# Antibody Fv replacements against the iron-only hydrogenase system regulator

The target was the bacterial iron-only hydrogenase system regulator: MNRRIGVIGIVIEEPRLVSEKVNAIISQHGDIVLGRMGIPRPEYQVGVVSLIIEGTTDEIGSLTGRLGNIPGVTVKSALTTKTLQKEQDHD

The starting Fv, numbered sequentially along each chain, was: VH: EVQLQESGAELMKPGASVKISCKATGYTIQENSMEWIKQRPGHSLEWIGEIDLAVRLIYYNEKVKGKVTFTADASSNTAYMQLSSLTSEDSAVYYCARGFDEFQYWGQGTTLTVSS VL: DIELTQSPATLSVTPGDSVSLSCRASQSVRGYLHWYQQKSHESPRLLIKYADESMSGIPSRFSGSGSGTDFTLSINSVETEDFGVYFCQQLSKNSSTFGGGTKLDIK

Co-folded model of the target and the binder:
């Protein structure tokens, strides 16, 4: 399997209205999420989330595509340019 | 199995402060939101506010600004609501509720009685 | 703040009747309105999210409709377990409100 690693930036303009959908999608892709950071900007009432991810192109595409289809949610990614492969186990 | 367990009933005097806890099991509160709702006997539900730990935002009903504070502790997976300067108008059942997806989960309610 | 007006306040019916419960918002809430059921001495239960989306495990006799300012919860062929109080809730960017409730009573 060909895997990529990188970061996904997520901007949520009306978090109270869509957060349950966003959280459900991220949870359904929990096996590719290595880390998460959110920084509050209460003066703008928007959500900003960064995910560190590792997965196949299809898994990452599913996550970004489904998030990007939510009104008011913008998703951008920065991924390795080549796929990663598991090395054989050697001591 | 998702479960929200609130702290037990409280009997308080006017002017005191109380902290109601909502311990979550079956999911991680840091990746979700939590709503707090008040209900006086025989009355409708009143939205107190929401803490969205996934995006680290807190929302208070304007009517309770200055009276209510939301906090959370990731290590114990517990959300808290503190009420200050208690009056008899604060006597109610207080619920915590997780933000929904396919299901919504509510705490069992915490009865707060404020009497002189 | 957005006010929600529920009507009627009380609705007395016989099991088997079909009913409609109204929730009217003081300004548009688009589709961001939820319906809850609360039975005596219980926590509320979410029935319908986003005006017309049924929650998992909710009987098909419950349905929601509406958008903007006028919303309806319909119960086709009321059963005895349906008696209780029904609340609507709107979600806005910075706040939320509940309606005053409609009590569904046995006639």
């Amino acid at each position: 399997m060909n895997r990529r690693i990188g970061v996904i930036g997520i901007v949520i303009e009306e978090p109270r209205l869509v957060s349950e959908k966003v959280n459900a999608i991220i949870s359904q892709h929990g096996d590719i999420v290595l880390g998460r950071m959110g920084i509050p900007r209460p003066e703008y009432q928007v959500g900003v989330v960064s995910l560190i991810i590792e997965g196949t192109t299809d898994e990452i595409g599913s996550l970004t595509g489904r998030l990007g289809n939510i009104p008011g949610v913008t998703v951008k990614s920065a991924l390795t340019t080549k796929t990663l492969q598991k090395e054989q186990d050697h001591d | 199995e998702v479960q929200l367990q609130e702290s037990g009933a409280e009997l308080m005097k006017p002017g005191a402060s109380v902290k109601i806890s909502c311990k979550a099991t079956g999911y991680t509160i840091q990746e979700n939101s939590m709503e707090w709702i008040k209900q006086r006997p025989g009355h409708s539900l009143e939205w107190i506010g929401e803490i969205d730990l996934a995006v680290r935002l807190i929302y208070y009903n304007e009517k309770v600004k200055g009276k209510v504070t939301f906090t959370a502790d990731a290590s114990s997976n517990t959300a808290y609501m503190q009420l200050s300067s208690l009056t008899s108008e604060d006597s109610a059942v207080y619920y915590c509720a997780r933000g929904f997806d396919e299901f919504q989960y509510w705490g069992q309610g915490t009865t707060l009685t404020v009497s002189s | 703040d957005i006010e929600l007006t529920q009507s009627p306040a009380t609705l007395s019916v016989t099991p088997g009747d079909s009913v409609s419960l109204s929730c009217r918002a003081s300004q548009s809430v688009r589709g961001y309105l939820h319906w809850y059921q609360q039975k005596s001495h219980e926590s509320p239960r979410l029935l319908i999210k986003y005006a017309d989306e049924s929650m998992s495990g909710i009987p098909s006799r419950f349905s929601g409709s509406g958008s903007g300012t006028d919303f309806t919860l319909s119960i086709n062929s009321v059963e005895t377990e349906d008696f209780g109080v029904y609340f609507c809730q709107q979600l806005s960017k910075n706040s939320s409100t509940f309606g005053g409730g409609t009590k569904l009573d046995i006639k």

Every structure and binding outcome described here was computed, and none was measured.

## Heavy-chain E31I

Carrying heavy-chain E31I, the Fv was predicted to interact with the target more weakly than the starting design did. In CDR-H1, E31 had hydrogen-bonded through its backbone to target N23. Isoleucine could in principle keep that bond, so the loss may have reflected a preference for a polar or acidic side chain. The mutant could not be placed reliably on the target, and the starting design remained the current lead.

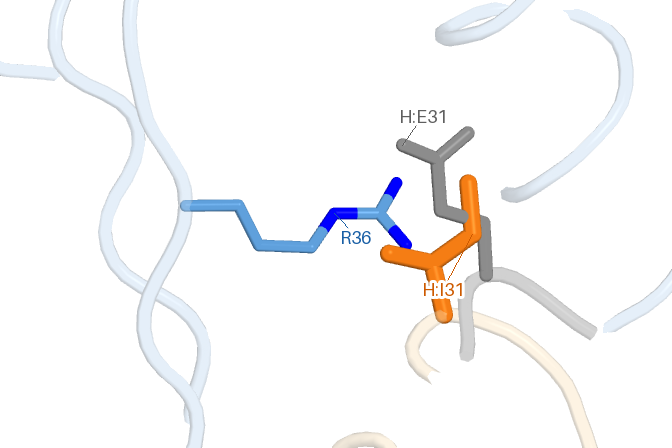
Heavy-chain E31I overlaid on the earlier pose near target R36, with the old side chain in gray, the new one in orange and the target residue in blue. Each close-up shows one of several predicted models, with close polar atoms joined by dashes; the description keeps to bonds found in a majority of the models.

## Light-chain Y32F

Under light-chain Y32F, the modelled interface became weaker. Y32, in CDR-L1, had rested against target L17. Phenylalanine kept the ring and removed only the hydroxyl, which suggested that this polar group mattered, although the uncertain pose did not reveal how. Tyrosine was retained.

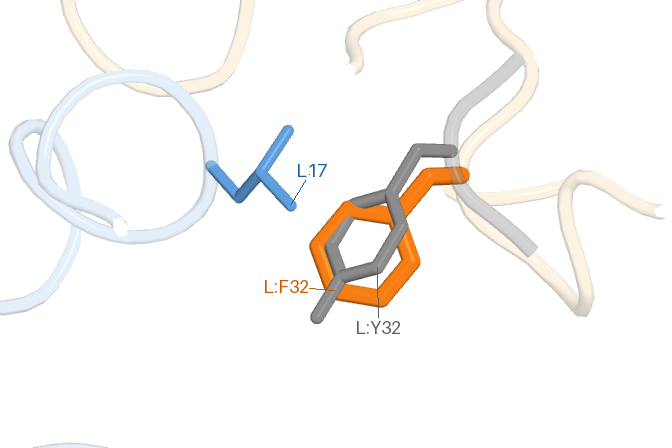
Light-chain Y32F overlaid on the earlier pose beside target L17.

## Heavy-chain N32Y / light-chain K93L

Bearing heavy-chain N32Y / light-chain K93L, the Fv was expected to bind far less strongly. Heavy-chain N32 in CDR-H1 had only grazed target N23, while light-chain K93 in CDR-L3 had lain against target E14 and Q45. The pair added bulk at one site and removed a positive charge at the other. No dependable pose emerged, neither replacement could be blamed alone, and both were dropped.

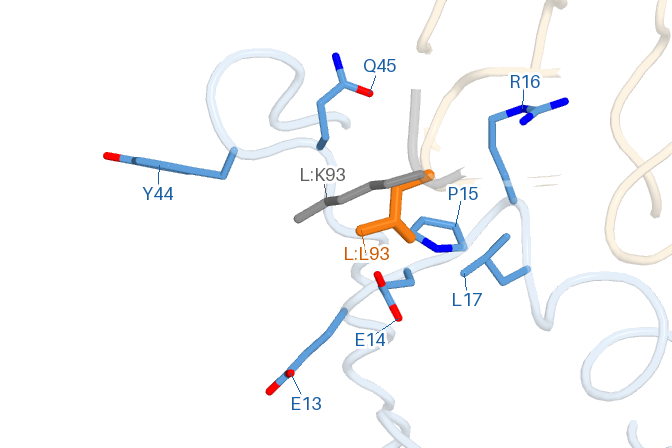
Light-chain K93L overlaid on the earlier pose among target residues including E14, L17 and Q45.

## Heavy-chain S33E / light-chain S92N

Computed against the current lead, heavy-chain S33E / light-chain S92N was strongly negative for binding. Heavy-chain S33 had sat at the fringe of target S19, E20 and N23, and the backbone of light-chain S92 had hydrogen-bonded to target R16. A glutamate near target E20 might have been repelled, but the paired replacements and an unreliable pose left that as conjecture. Neither was kept.

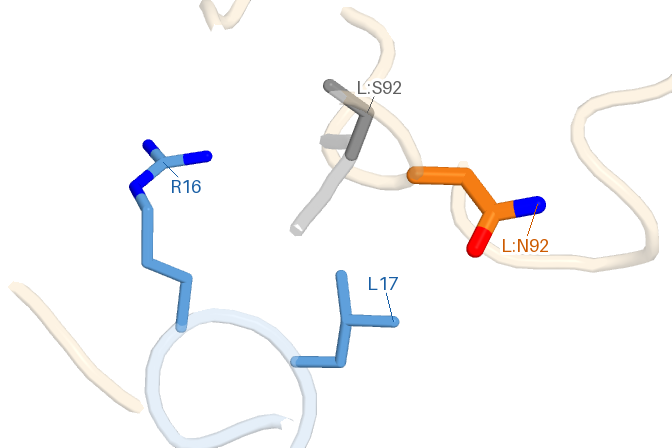
Light-chain S92N overlaid on the earlier pose near target R16 and L17.

## Light-chain Y32F/Y50V

Carrying light-chain Y32F/Y50V, the Fv formed a far weaker predicted interaction than the current lead. Light-chain Y32 had contacted target L17, and Y50 in CDR-L2 had leaned on target K21. The decline exceeded that of Y32F alone, suggesting that valine was a poor substitute for the second tyrosine, perhaps for lack of reach. The mutant's own contacts could not be established, and both tyrosines stayed.

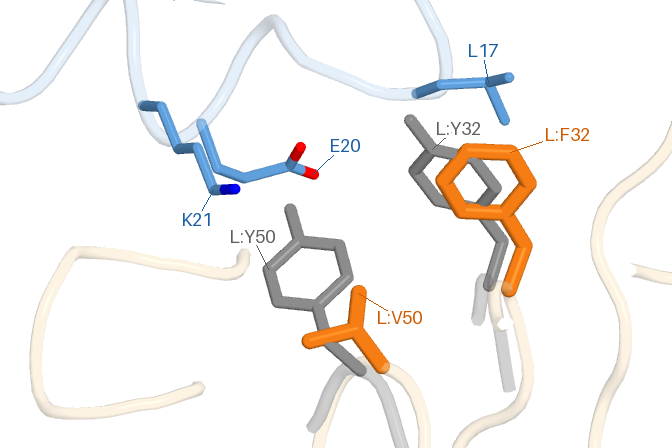
Light-chain Y32F/Y50V overlaid on the earlier pose with target L17, E20 and K21.

## Heavy-chain V55I

Under heavy-chain V55I, the predicted interface became much stronger. This CDR-H2 valine had touched target G47, whereas isoleucine, larger by a methylene group, met target V49. A better fit between nonpolar side chains was a plausible reason for the gain.

The contacts also shifted elsewhere. Heavy-chain E31 gained contact with target S27 and a salt bridge to target R36, and heavy-chain D52 gained a hydrogen bond to target N23. Heavy-chain R56 lost its hydrogen bond to the target G38 backbone and its contact with target P40, while heavy-chain Y59 parted from target Q45. The benefit may have owed something to this wider rearrangement. The mutant became the current lead.

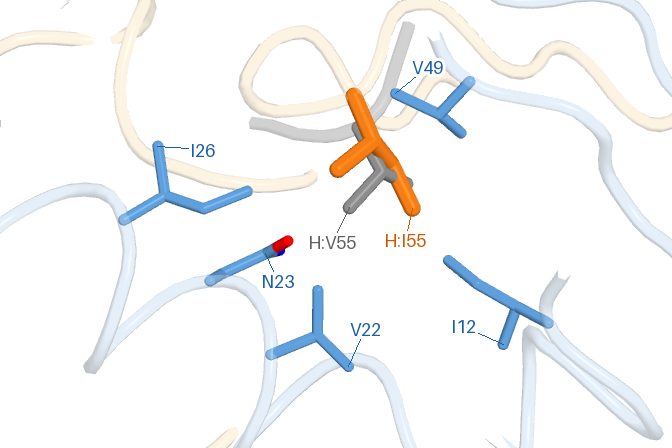
Heavy-chain V55I, with the earlier Fv overlaid on the new pose, among target I12, V22, N23, I26 and V49.

## Heavy-chain F100H

Bearing heavy-chain F100H, the Fv was predicted to bind more strongly. In the current lead this CDR-H3 phenylalanine had only brushed target E20, and the smaller, more polar histidine did the same. Target E20 lost a salt bridge with light-chain K49 and a hydrogen bond with light-chain Y50, and came close to the like charge of heavy-chain D101. The backbone hydrogen bond from light-chain S92 to target R16 also disappeared. These contacts did not explain the improvement, but F100H was carried forward alongside V55I.

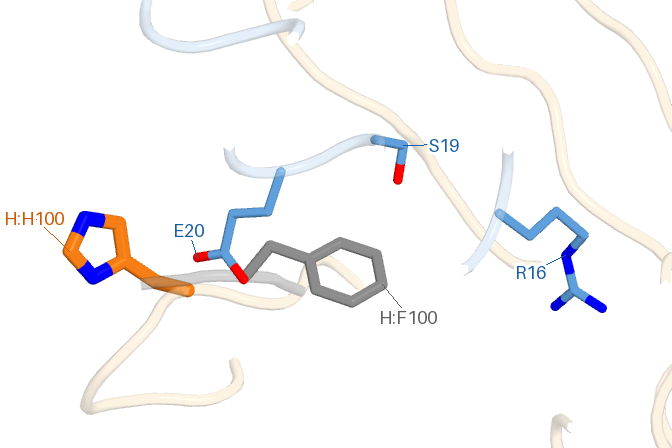
Heavy-chain F100H with target R16, S19 and E20.

## Heavy-chain S33L/Y59Q

For heavy-chain S33L/Y59Q, the computed effect on binding was strongly negative. Heavy-chain S33 had made marginal contact with target N23, and Y59 in CDR-H2 had lain against target R16 and P40. Leucine may have crowded a small space, or glutamine may have failed to replace the aromatic surface. The two effects were not separated, and the pose was too uncertain to interpret. The current lead was unchanged.

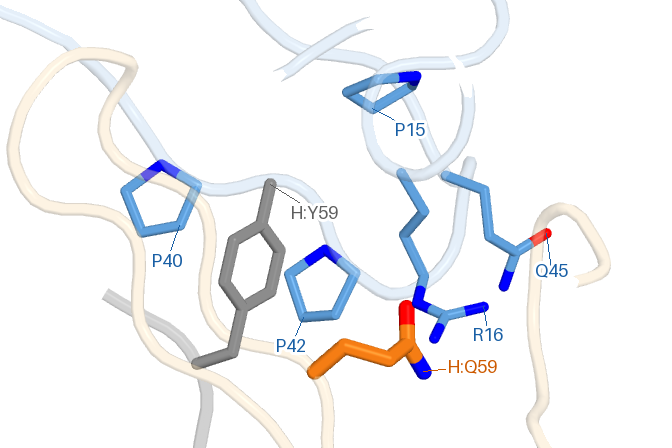
Heavy-chain Y59Q with target P15, R16, P40, P42 and Q45.

## Heavy-chain A54S

Carrying heavy-chain A54S, the Fv formed a weaker modelled interaction than the current lead. A54 in CDR-H2 had nestled against target N23 and hydrogen-bonded through its backbone to target R36. Serine preserved these contacts and added hydrogen bonds to both residues, so the contacts alone did not account for the loss. Possibly the new bonds failed to repay the cost of stripping water from the hydroxyl. Alanine was kept.

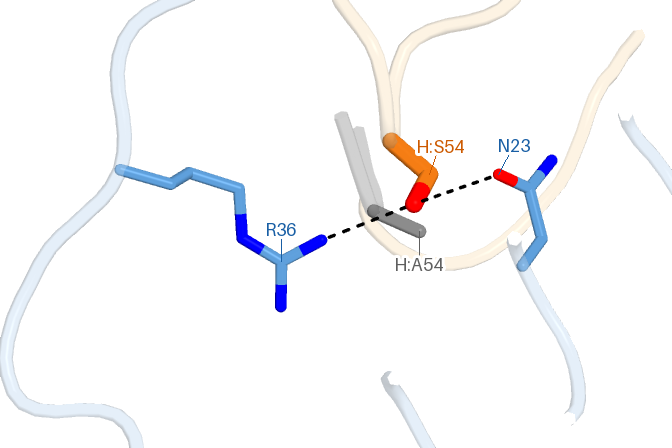
Heavy-chain A54S with target N23 and R36.

## Heavy-chain R56K

Under heavy-chain R56K, the predicted interface became neither appreciably stronger nor weaker. This CDR-H2 arginine had rested on target R36 and M37, placing its positive charge near that of target R36. Lysine kept the packing without the close approach of like charges, and the two long basic side chains appeared interchangeable. The current lead retained arginine.

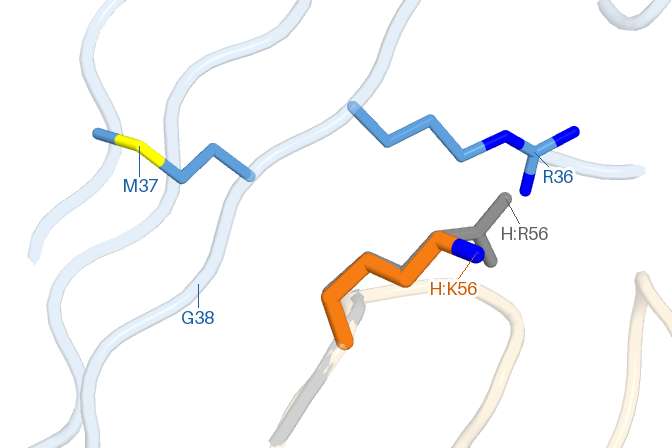
Heavy-chain R56K with target R36, M37 and G38.

## Heavy-chain R56G

Bearing heavy-chain R56G, the Fv was expected to bind far less strongly. Glycine gave up the packing against target R36 and M37 and merely skimmed target G38, I39 and P40. Heavy-chain E31, A54 and L57 also lost their packing against target S27, N23 and G38, respectively.

Closer contact between heavy-chain H100 and target E20, and hydrogen bonds from light-chain S92 and S96 to target R16, did not compensate. Removing the side chain altogether may have loosened CDR-H2 against the target strand. The replacement was discarded.

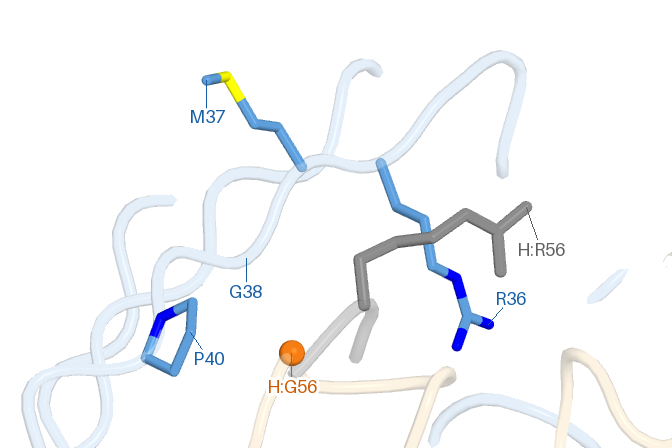
Heavy-chain R56G with target R36, M37, G38 and P40.

## Light-chain R30Y/S96D

Computed against the current lead, light-chain R30Y/S96D was strongly unfavorable for binding. R30 in CDR-L1 had formed a salt bridge with target E14, whereas tyrosine found no consistent partner. In CDR-L3, aspartate turned the slight contact between S96 and target R16 into a salt bridge, but neighboring light-chain S95 lost its backbone hydrogen bond to that arginine. The new ion pair apparently did not offset the losses, though neither replacement was tested alone. Both were dropped.

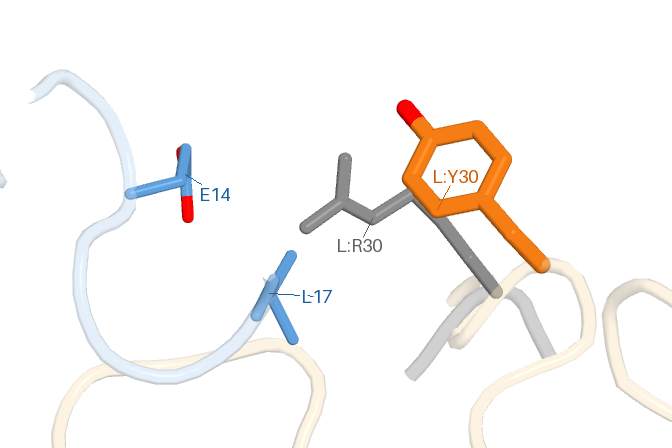
Light-chain R30Y with target E14 and L17.

## Light-chain K93V

Carrying light-chain K93V, the Fv formed a stronger predicted interaction than the current lead. Lysine had by then packed only against target Q45, while valine also reached target E14 and L17. Light-chain Y50 regained its hydrogen bond to target E20, and light-chain S96 and the S92 backbone hydrogen-bonded to target R16.

A compact, branched side chain may have let CDR-L3 settle more closely. Leucine here had fared poorly, but in an earlier design and together with heavy-chain N32Y, so the comparison was not direct. K93V joined the current lead.

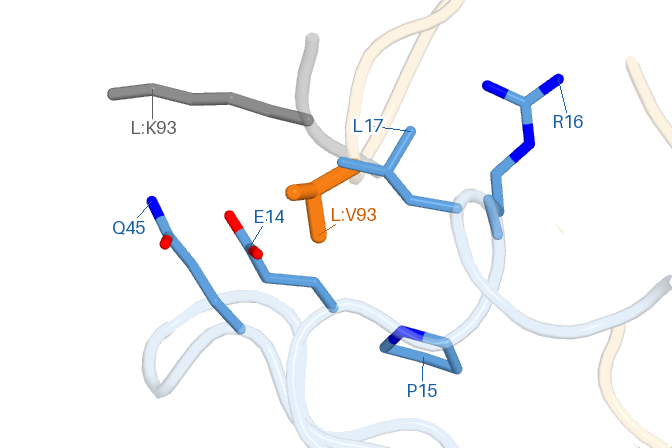
Light-chain K93V with target E14, P15, R16, L17 and Q45.

## Heavy-chain Q30E/I55F

Under heavy-chain Q30E/I55F, the modelled interface became much weaker. Q30 in CDR-H1 had lightly touched target R36, and glutamate made no lasting contact despite its complementary charge. Where heavy-chain I55 had met target V49, phenylalanine also spread across target I12, P15, S19, V22 and N23.

Heavy-chain D52 switched its hydrogen bond from target N23 to S19, and heavy-chain H100 gained a backbone hydrogen bond to target E20. Heavy-chain E31 and A54 lost their packing against target S27 and N23. The ring may have displaced its neighbors, although a cost from Q30E could not be excluded. Neither replacement was kept.

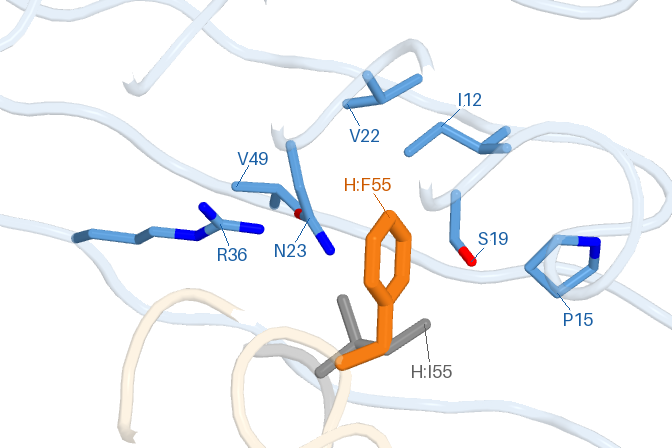
Heavy-chain I55F, with the earlier Fv overlaid on the new pose, among target I12, P15, S19, V22, N23, R36 and V49.

## Heavy-chain R56S/Y59W

Bearing heavy-chain R56S/Y59W, the Fv was predicted to bind more strongly. Serine, unlike glycine, preserved the packing against target R36 and M37, and it removed the positive charge beside target R36. Tryptophan kept the tyrosine's contact with target R16 and extended to target P15. Heavy-chain L57 lost contact with target P15, while heavy-chain Q30 settled against target R36.

The broader ring, the relief of charge repulsion or both could have helped, since neither replacement was tested alone. The pair was carried forward.

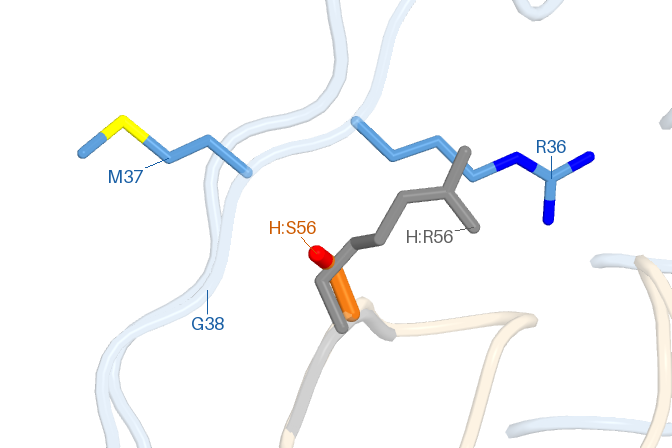
Heavy-chain R56S with target R36, M37 and G38.

## Heavy-chain V55I/R56S/Y59W/F100H / light-chain K93V

The best design overall combined heavy-chain V55I/R56S/Y59W/F100H with light-chain K93V. It was predicted to bind far more strongly than the starting Fv, and its interface was modelled with confidence.

Its sequence was: VH: EVQLQESGAELMKPGASVKISCKATGYTIQENSMEWIKQRPGHSLEWIGEIDLAISLIWYNEKVKGKVTFTADASSNTAYMQLSSLTSEDSAVYYCARGHDEFQYWGQGTTLTVSS VL: DIELTQSPATLSVTPGDSVSLSCRASQSVRGYLHWYQQKSHESPRLLIKYADESMSGIPSRFSGSGSGTDFTLSINSVETEDFGVYFCQQLSVNSSTFGGGTKLDIK

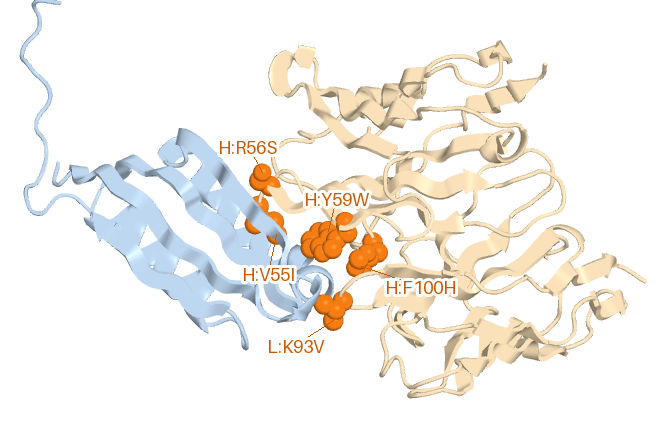
The whole final complex, with the target in pale blue, the Fv in pale orange and the side chains that differ from the start as orange spheres.

## What the predictions favored

The predictions favored a closely fitted CDR-H2. Heavy-chain I55 supplied a medium-sized aliphatic side chain for target I12 and V49, and heavy-chain L57 covered target G38 to P40 and V49. Heavy-chain position 54 preferred alanine to serine, while position 56 appeared to need a side chain against target R36 and M37, though not a charged one. Nearby, acidic heavy-chain E31 and D52 engaged target R36 and N23, respectively.

Target R16 was the other focus, held by aromatic heavy-chain W47 and W59, acidic heavy-chain E50, and hydrogen bonds from light-chain S92, S95 and S96. Beside it, the favored design placed light-chain Y32, L91 and a compact V93 against target L17, basic light-chain R30 at target E14, and light-chain Y50 at target E20. Histidine was preferred to phenylalanine at heavy-chain position 100, for unclear reasons.

The predictions disfavored glycine at heavy-chain position 56, isoleucine at heavy-chain position 31 and loss of the light-chain Y32 hydroxyl. With less certainty, because they came in pairs, they disfavored larger residues at heavy-chain positions 32, 33 and 55, loss of the ring at heavy-chain position 59 or light-chain position 50, and loss of light-chain R30. Extra hydrogen bonds or broader packing did not by themselves ensure stronger predicted binding.